Designing a three-helix minibinder against a 2Fe-2S ferredoxin-like domain, one substitution at a time

The target is a 2Fe-2S iron-sulfur cluster binding domain-containing protein from a Saprospiraceae bacterium, and the sequence here may be only one domain of it. Proteins of this family hold an iron-sulfur cluster with cysteine side chains and typically pass electrons along.

Target sequence: MEWLTVYIRDKNQIDHAIQIPNEASYSLMELLKASELPILGTCGGMALCASCHIYVHSENILPGMKDAEELLLDSLVNSQTNSRLSCQIPVGDYLDQLIIEIADQ

The binder is an 87-residue minibinder made of three helices.

Starting binder sequence: MELLIRRMEEAVEDFLENNKIEEAKKFLRDLYDFYSGEIDQLREALREDEGGGGGSRRRRRRLRRKIRFNEKMKNFLQSELERLERR

Backbone model:
């Protein structure tokens, strides 16, 4: 089983490094929650709210946003061009060395 | 907007098919609270932009558009909650 490293800045500006298994059946949000980081997943990862909102700071090429994710992010006061919903990002090789920041809601 | 509403309806339908009416209500309440909170933040941002002396008309227009979007979602969720609460 391959392991990936993700670097996270939480809402308290504290930096974390976590190891996640490279298992495509998981989303990034699910592995962040399993690591006990303070990320919300209010809607259960259905892309219906932005509680799993993150900013991507690294150059990783992630799967593209679907229409629902784009619409929801566009409705937010704090969305930026590097915004994603972590529940909409499946785990895959492209996550290795990812640097993200948990958005403050 | 219709895409998100359709997905919300599908999620509620799935809860109901599995006899999880209280989970459906919690799902809708959590979403309602999310959109309500976003409206509050957007309104605060709008007030700050207007008070900032010559703030951007484009930014104010964008904020108002976002408020209307979130208000429509909130109204839909309120209506769904009322429907489920009546049984």
């Amino acid at each position: 089983m391959e392991w990936l490293t993700v670097y996270i800045r939480d809402k308290n500006q504290i930096d974390h490094a976590i190891q996640i298994p490279n298992e495509a059946s998981y989303s990034l949000m699910e592995l962040l929650k399993a690591s006990e980081l303070p990320i919300l997943g209010t809607c259960g990862g259905m892309a219906l709210c932005a509680s799993c909102h993150i900013y991507v700071h690294s150059e990783n090429i992630l799967p593209g946003m679907k229409d629902a994710e784009e619409l929801l992010l566009d409705s937010l006061v704090n969305s930026q061009t590097n915004s994603r919903l972590s529940c909409q990002i499946p785990v895959g090789d492209y996550l290795d060395q990812l640097i993200i920041e948990i958005a403050d809601q | 907007m219709e895409l998100l509403i359709r997905r919300m309806e599908e999620a509620v339908e799935d809860f109901l098919e599995n006899n999880k009416i209280e989970e459906a209500k919690k799902f809708l309440r959590d979403l309602y609270d999310f959109y309500s909170g976003e409206i509050d933040q957007l309104r605060e941002a709008l007030r700050e932009d207007e008070g900032g002396g010559g703030g951007s008309r484009r930014r104010r227009r964008r904020l108002r558009r976002k408020i209307r979007f979130n208000e429509k979602m909130k109204n839909f969720l309120q209506s769904e909650l009322e429907r489920l609460e009546r049984r």

None of this was tested at the bench: the poses come from a structure prediction model, and each substitution was judged by how that model scored the interface.

The site on the target has three parts. One is a loop running from Thr42 to Ser51, which offers Met46, Leu48, Cys49 and Ala50. The next is a helix with Asp67, Ala68, Leu71, Leu72, Asp74 and Ser75 along it. The last is the stretch just after that helix, Leu76 and Val77. The surface is mostly greasy, with exposed backbone in places, while the target as a whole is acidic, with about three times as many Asp and Glu as Lys and Arg.

In the starting pose, helix 1 of the binder placed Leu3 and Leu4 against the target helix at Asp67 and Ala68, and Met8 against Leu48. Helix 2 did most of the work. Phe27, Leu31 and Phe34 covered the loop from Met46 to Ala50, Asp30 touched Thr42, and Tyr35 hydrogen-bonded to the backbone of Leu48 and rested on Leu72. Further along, Glu38, Gln41 and Leu42 met Leu76 and Val77. Helix 3 added Lys66, Phe69 and Asn70 around Ser75. Each step below made one substitution in the working design, meaning the best version so far.

Step 1 was Glu10Asn, on helix 1. Glu10 had no lasting contact with the target. Predicted affinity was essentially unchanged, so the working design stayed as it was. Asn10 did not reach the target either, which probably explains the flat result. Elsewhere, the binder's Gln41 picked up a hydrogen bond to the backbone of the target's Gln105, with no visible benefit.

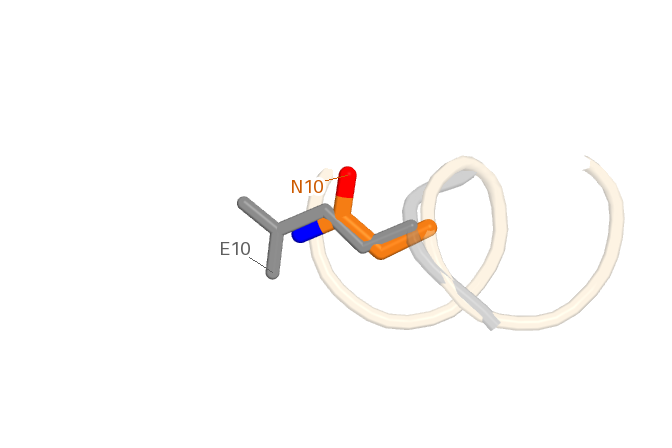
Close-up of Glu10Asn, with the old side chain in gray and the new one in orange; the target would be blue, but none of its residues is close enough to be drawn. Each close-up shows one of several predicted models, with close polar atoms joined by dashes; the text follows the consensus of the predictions, so the two can differ.

Step 2 was Lys66Trp, on helix 3. Lys66 lay against the target's Ser75 and hydrogen-bonded to the backbone of Leu76. With tryptophan there, predicted affinity was much lower, and the substitution was dropped. The model could not place Trp66 reliably, so there are no new contacts to read. A likely reason is that tryptophan is bulkier than lysine and has no positive charge.

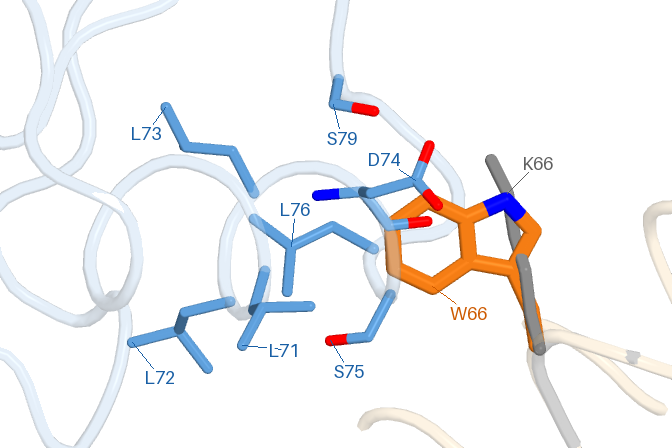
Close-up of Lys66Trp, the variant laid onto the earlier design's pose, with target residues Leu71 to Leu76 and Ser79.

Step 3 was Leu31Tyr, in the middle of helix 2. Leu31 sat against the target's Leu48 and Cys49. Predicted affinity came out much lower here too, and leucine was kept. No dependable position emerged for Tyr31. Tyrosine is larger than leucine and carries a polar hydroxyl, and this greasy spot may have had no room for either.

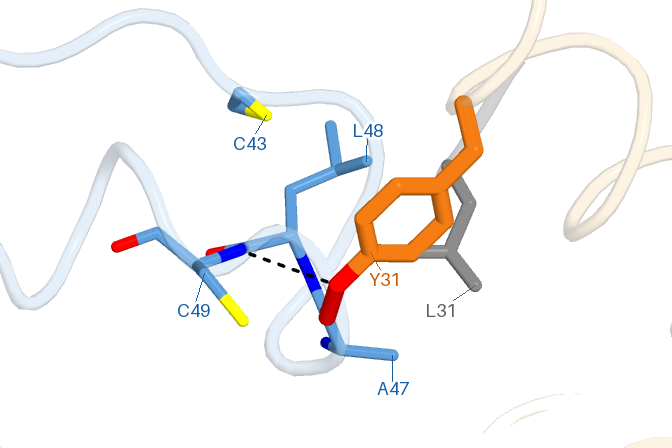
Close-up of Leu31Tyr beside target residues Cys43, Ala47, Leu48 and Cys49.

Step 4 was Glu38Tyr, further along helix 2. Glu38 rested on the target's Leu76 and hydrogen-bonded to the backbone of Val77. Predicted affinity was lower, so Glu38 remained. The new side chain had no trustworthy placement. Tyrosine is uncharged and a good deal bulkier than glutamate, and its size may be the problem.

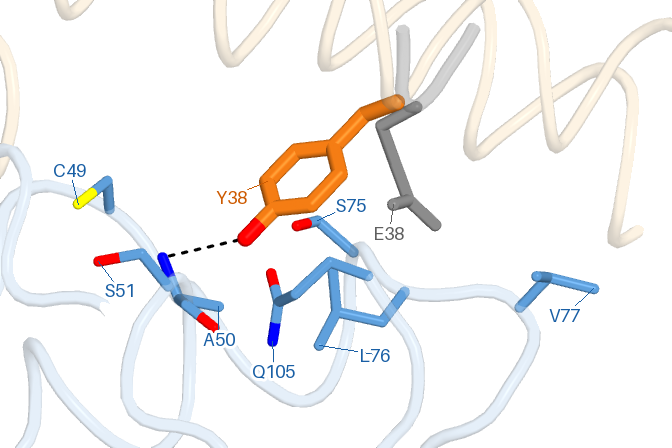
Close-up of Glu38Tyr near target residues Cys49, Ala50, Ser51, Ser75, Leu76, Val77 and Gln105.

Step 5 was Glu38Trp, at the same position and therefore up against the same two contacts, Leu76 and the backbone of Val77. This time predicted affinity was much lower, and the working design again went forward unaltered. Trp38 was not confidently placed. Tryptophan is larger still than tyrosine, which fits the idea that bulk is poorly tolerated here.

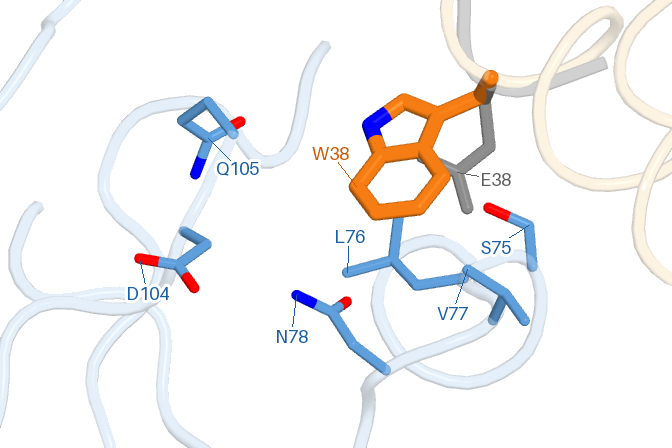
Close-up of Glu38Trp near target residues Ser75, Leu76, Val77, Asn78, Asp104 and Gln105.

Step 6 was Asp33Arg, on helix 2. Asp33 made no steady contact with the target. Predicted affinity was higher, and Arg33 became part of the working design. Arg33 made no steady contact either, so the contacts do not account for the gain. One plausible reading is charge: a negative side chain gave way to a positive one on a binder facing an acidic protein.

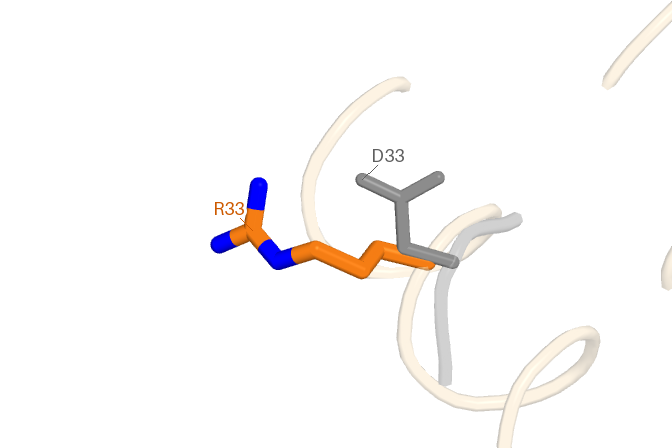
Close-up of Asp33Arg; no target residue is close enough to be drawn.

Step 7 was Ala45Tyr, towards the end of helix 2. Ala45 only just brushed the target's Val77. Predicted affinity was lower, and alanine was retained. Yet the contact list looked richer: Tyr45 lay squarely on Val77, the binder's Phe27 reached Cys43, and Lys66 hydrogen-bonded to the backbone of Asp74. Those contacts do not explain the drop, and they are a reminder that more contacts need not mean a better interface.

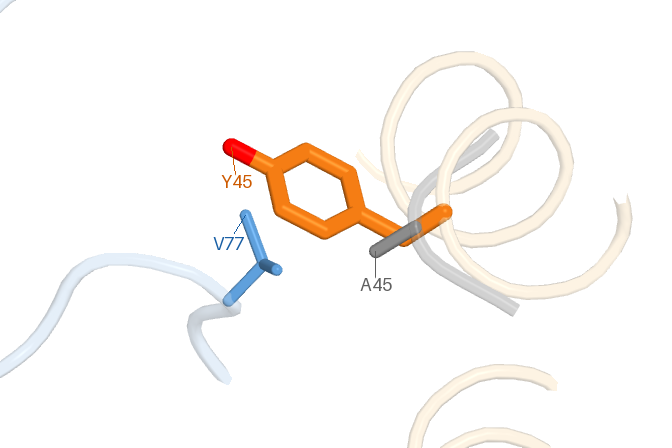
Close-up of Ala45Tyr next to target residue Val77.

Step 8 was Leu42His, also on helix 2. Leu42 covered the target's Val77. Predicted affinity was much lower with histidine, which was not carried forward. The model gave no firm position for His42. Histidine is far more polar than leucine, so it is probably a poor partner for a greasy valine.

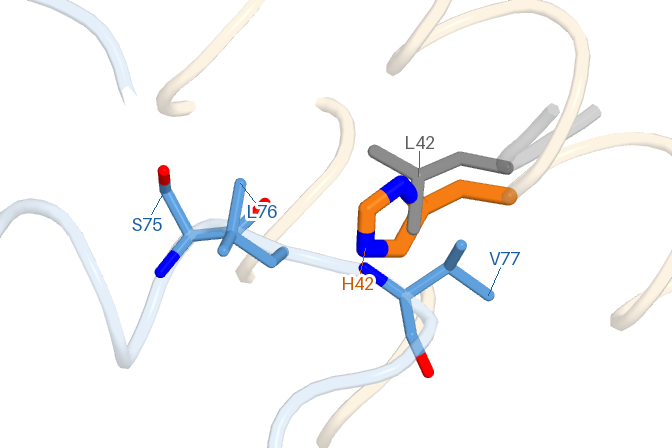
Close-up of Leu42His with target residues Ser75, Leu76 and Val77.

Step 9 was Lys66Trp once more, now in the design carrying Arg33. Lys66 still touched Ser75 and hydrogen-bonded to the backbone of Leu76. Predicted affinity was again much lower, and Lys66 stayed. As before, the tryptophan had no reliable placement. The same loss with Arg33 present suggests that the need for something like lysine here did not depend on residue 33.

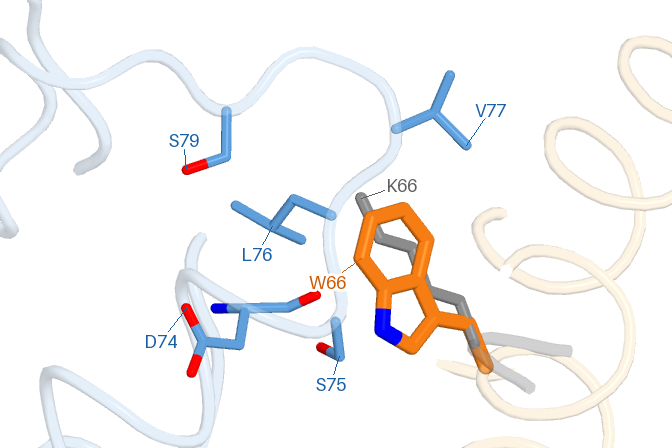
Close-up of Lys66Trp in the design with Arg33, with target residues Asp74, Ser75, Leu76, Val77 and Ser79.

Step 10 was Leu4Trp, on helix 1. In the working design Leu4 nestled against the target's Ala68, Leu71 and Leu72. The result was a much lower predicted affinity, and leucine was kept. Trp4 gave up those three residues for Leu48, touching its side and hydrogen-bonding to its backbone. Phe27 gained Cys43 and Phe34 gained Ser51, while Asp30 let go of Thr42. Tryptophan is probably too large for the place leucine filled on the target helix.

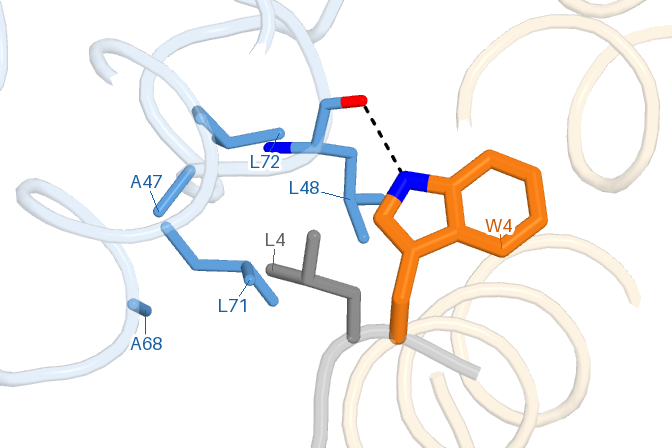
Close-up of Leu4Trp with target residues Ala47, Leu48, Ala68, Leu71 and Leu72.

Step 11 was Glu38Arg, back at the residue that touched Leu76 and hydrogen-bonded to the backbone of Val77. Predicted affinity was lower, so glutamate held its place. Arg38 still lay on Leu76 but lost the hydrogen bond, and the binder's Gln41 came away from Val77. On the other side, Phe34 gained Ser51. Arginine is longer than glutamate, which may matter here, and a positive charge was evidently not enough to help at this position.

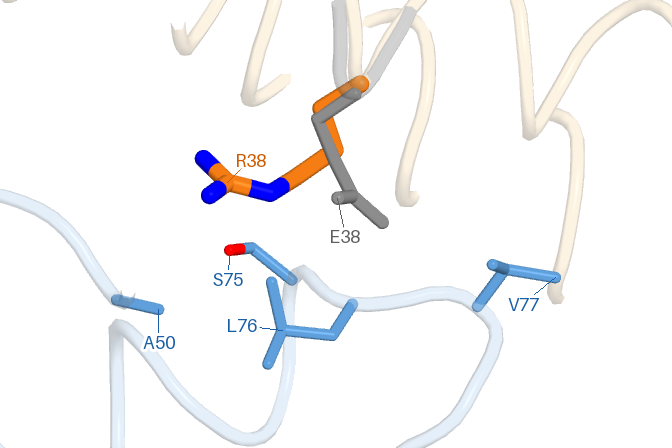
Close-up of Glu38Arg with target residues Ala50, Ser75, Leu76 and Val77.

Step 12 was Glu38Leu, with the same starting contacts at Leu76 and Val77. Predicted affinity was about level with the working design, which was left unchanged. Leu38 kept the contact with Leu76 and gave up the hydrogen bond to Val77. Phe27 gained Cys43 and Asp30 lost Thr42. Leucine is close to glutamate in size, unlike tyrosine, tryptophan and arginine, so size seems to count for more here than charge or that one hydrogen bond.

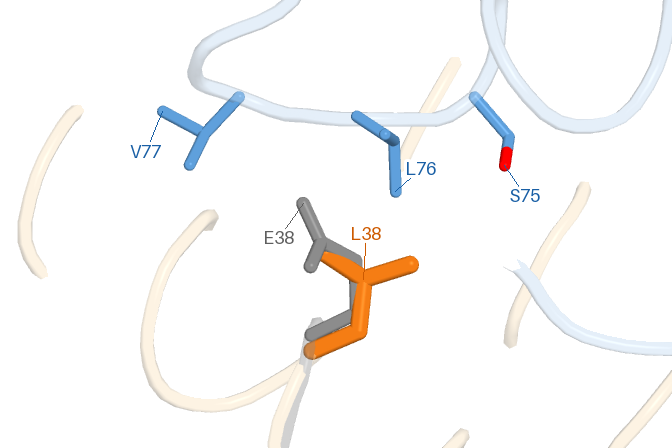
Close-up of Glu38Leu with target residues Ser75, Leu76 and Val77.

Step 13 was Phe34Tyr, on helix 2. Phe34 sat on the target's Cys49 and Ala50. Predicted affinity was higher, and Tyr34 joined Arg33 in the working design. Tyr34 held on to Cys49 and Ala50, added Ser51, and hydrogen-bonded to the backbone of Ala50. This came despite losses elsewhere: Asp30 from Thr42, Glu38's hydrogen bond to Val77, and Gln41 from Val77. The likely reason is that tyrosine keeps the aromatic ring and adds a hydroxyl that can pair with exposed backbone.

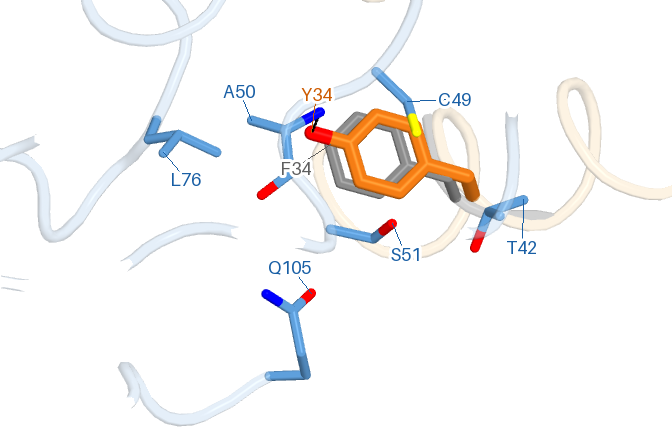
Close-up of Phe34Tyr with target residues Thr42, Cys49, Ala50, Ser51, Leu76 and Gln105.

Step 14 was Leu4Ile, returning to the residue lodged against Ala68, Leu71 and Leu72. Predicted affinity barely differed, and Leu4 was retained. Ile4 touched Leu48 and Leu72 instead. The two side chains are equally greasy and the same size, which probably explains why the swap cost nothing.

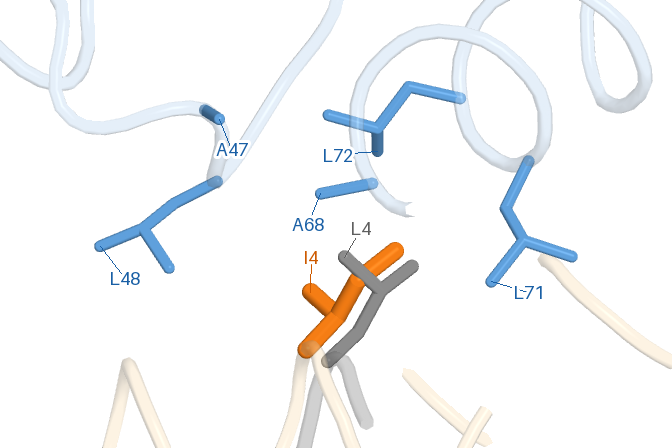
Close-up of Leu4Ile with target residues Ala47, Leu48, Ala68, Leu71 and Leu72.

Step 15 was Leu4Met, at that same spot on the target helix. Predicted affinity was again about the same, and the working design did not change. Met4 kept Ala68, Leu71 and Leu72 and added Leu48. The extra contact brought no predicted gain, and the contacts alone do not say why. Methionine is at least similar to leucine in size and greasiness.

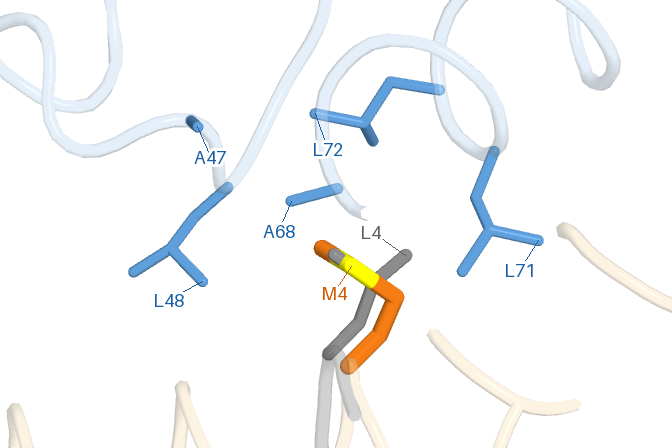
Close-up of Leu4Met with target residues Ala47, Leu48, Ala68, Leu71 and Leu72.

Step 16 was Met8Phe, one helical turn further along helix 1. Met8 rested on the target's Leu48. Predicted affinity held steady, and methionine stayed. Phe8 met the same leucine, and the binder's Leu31 gained Thr42. One greasy side chain replaced another on a greasy partner, so a neutral result is reasonable.

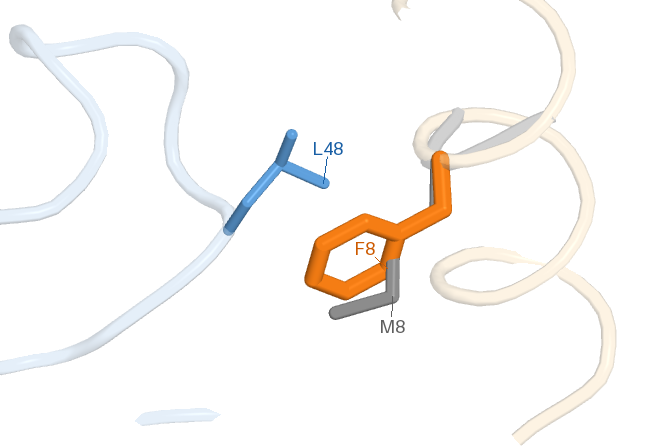
Close-up of Met8Phe with target residue Leu48.

Step 17 was Gln41Lys, on helix 2. In the working design Gln41 hydrogen-bonded to the backbone of the target's Gln105. Predicted affinity was higher, and Lys41 was carried forward alongside Arg33 and Tyr34. The contacts pointed the other way: Lys41 made only faint contact with Val77 and Gln105, and Glu38 came off Leu76. As with Arg33, the added positive charge may suit an acidic target, but that is an inference.

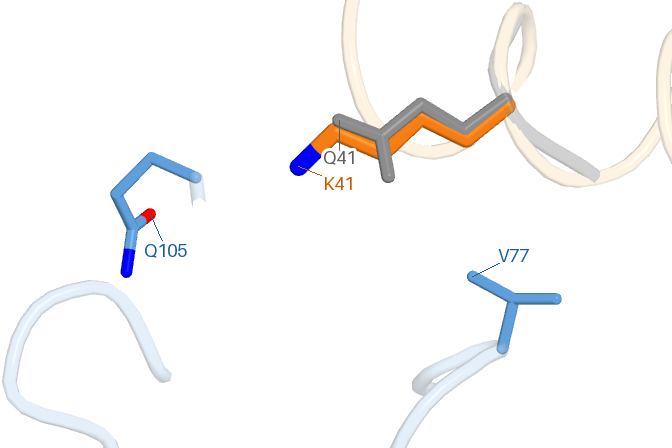
Close-up of Gln41Lys with target residues Val77 and Gln105.

Step 18 was Leu4Met again, now with Lys41 in place. Leu4 still touched Ala68, Leu71 and Leu72. Predicted affinity was about the same, as it had been before, and leucine stayed. Met4 again held all three and added Leu48, while the binder's Leu31 lost its contact with Leu48. Methionine seems to be an equivalent choice here, with or without Lys41.

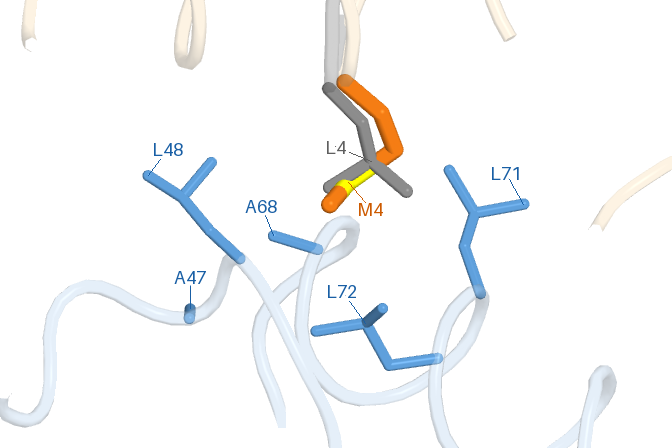
Close-up of Leu4Met in the design with Lys41, with target residues Ala47, Leu48, Ala68, Leu71 and Leu72.

The best design overall was therefore the start plus Asp33Arg+Phe34Tyr+Gln41Lys, with a predicted affinity much higher than that of the starting binder.

Final binder sequence: MELLIRRMEEAVEDFLENNKIEEAKKFLRDLYRYYSGEIDKLREALREDEGGGGGSRRRRRRLRRKIRFNEKMKNFLQSELERLERR

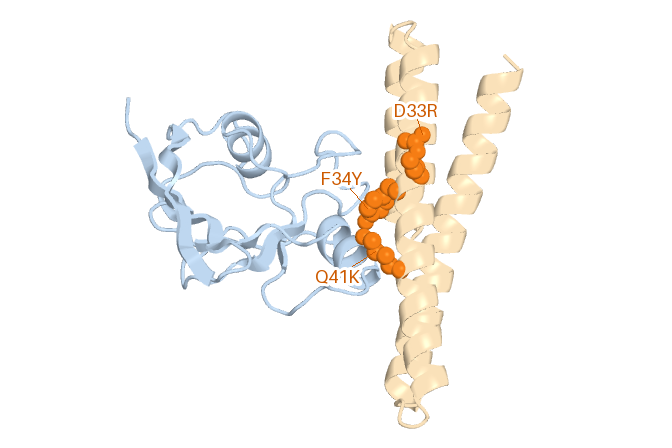
The whole final complex, target in pale blue and binder in pale orange, with the side chains that differ from the start shown as orange spheres.

What does this target want from a binder? The predictions favor a greasy core with a few well-placed polar groups. Position 4 should carry a medium-sized greasy side chain against Ala68, Leu71 and Leu72: leucine, isoleucine and methionine were interchangeable, and tryptophan was much worse. Position 8 needs something greasy for Leu48, either methionine or phenylalanine. Leucine is the better choice at 31, against Leu48 and Cys49, and at 42, against Val77. The single alternatives tried there, tyrosine and histidine, both cost a lot.

Position 34 favors tyrosine, which covers Cys49 to Ser51 and hydrogen-bonds to the backbone of Ala50. Position 66 favors lysine, near Ser75 and the backbone of Leu76, and tryptophan failed there in two backgrounds. Position 38 accepts glutamate or leucine but not the larger side chains tried, and position 45 is better left as alanine than made tyrosine. Leu3, Phe27, Tyr35, Phe69 and Asn70 also touch the target in the final pose, but they were never varied, so their importance is only presumed.

Positive charge at 33 and 41 was predicted to help without firm contacts, probably because the target is acidic. It is not a general rule, since arginine at 38 hurt. The main things to avoid are large aromatic side chains at 4, 38 and 66, polar groups on the greasy patches under 31 and 42, and judging a substitution by its number of contacts alone.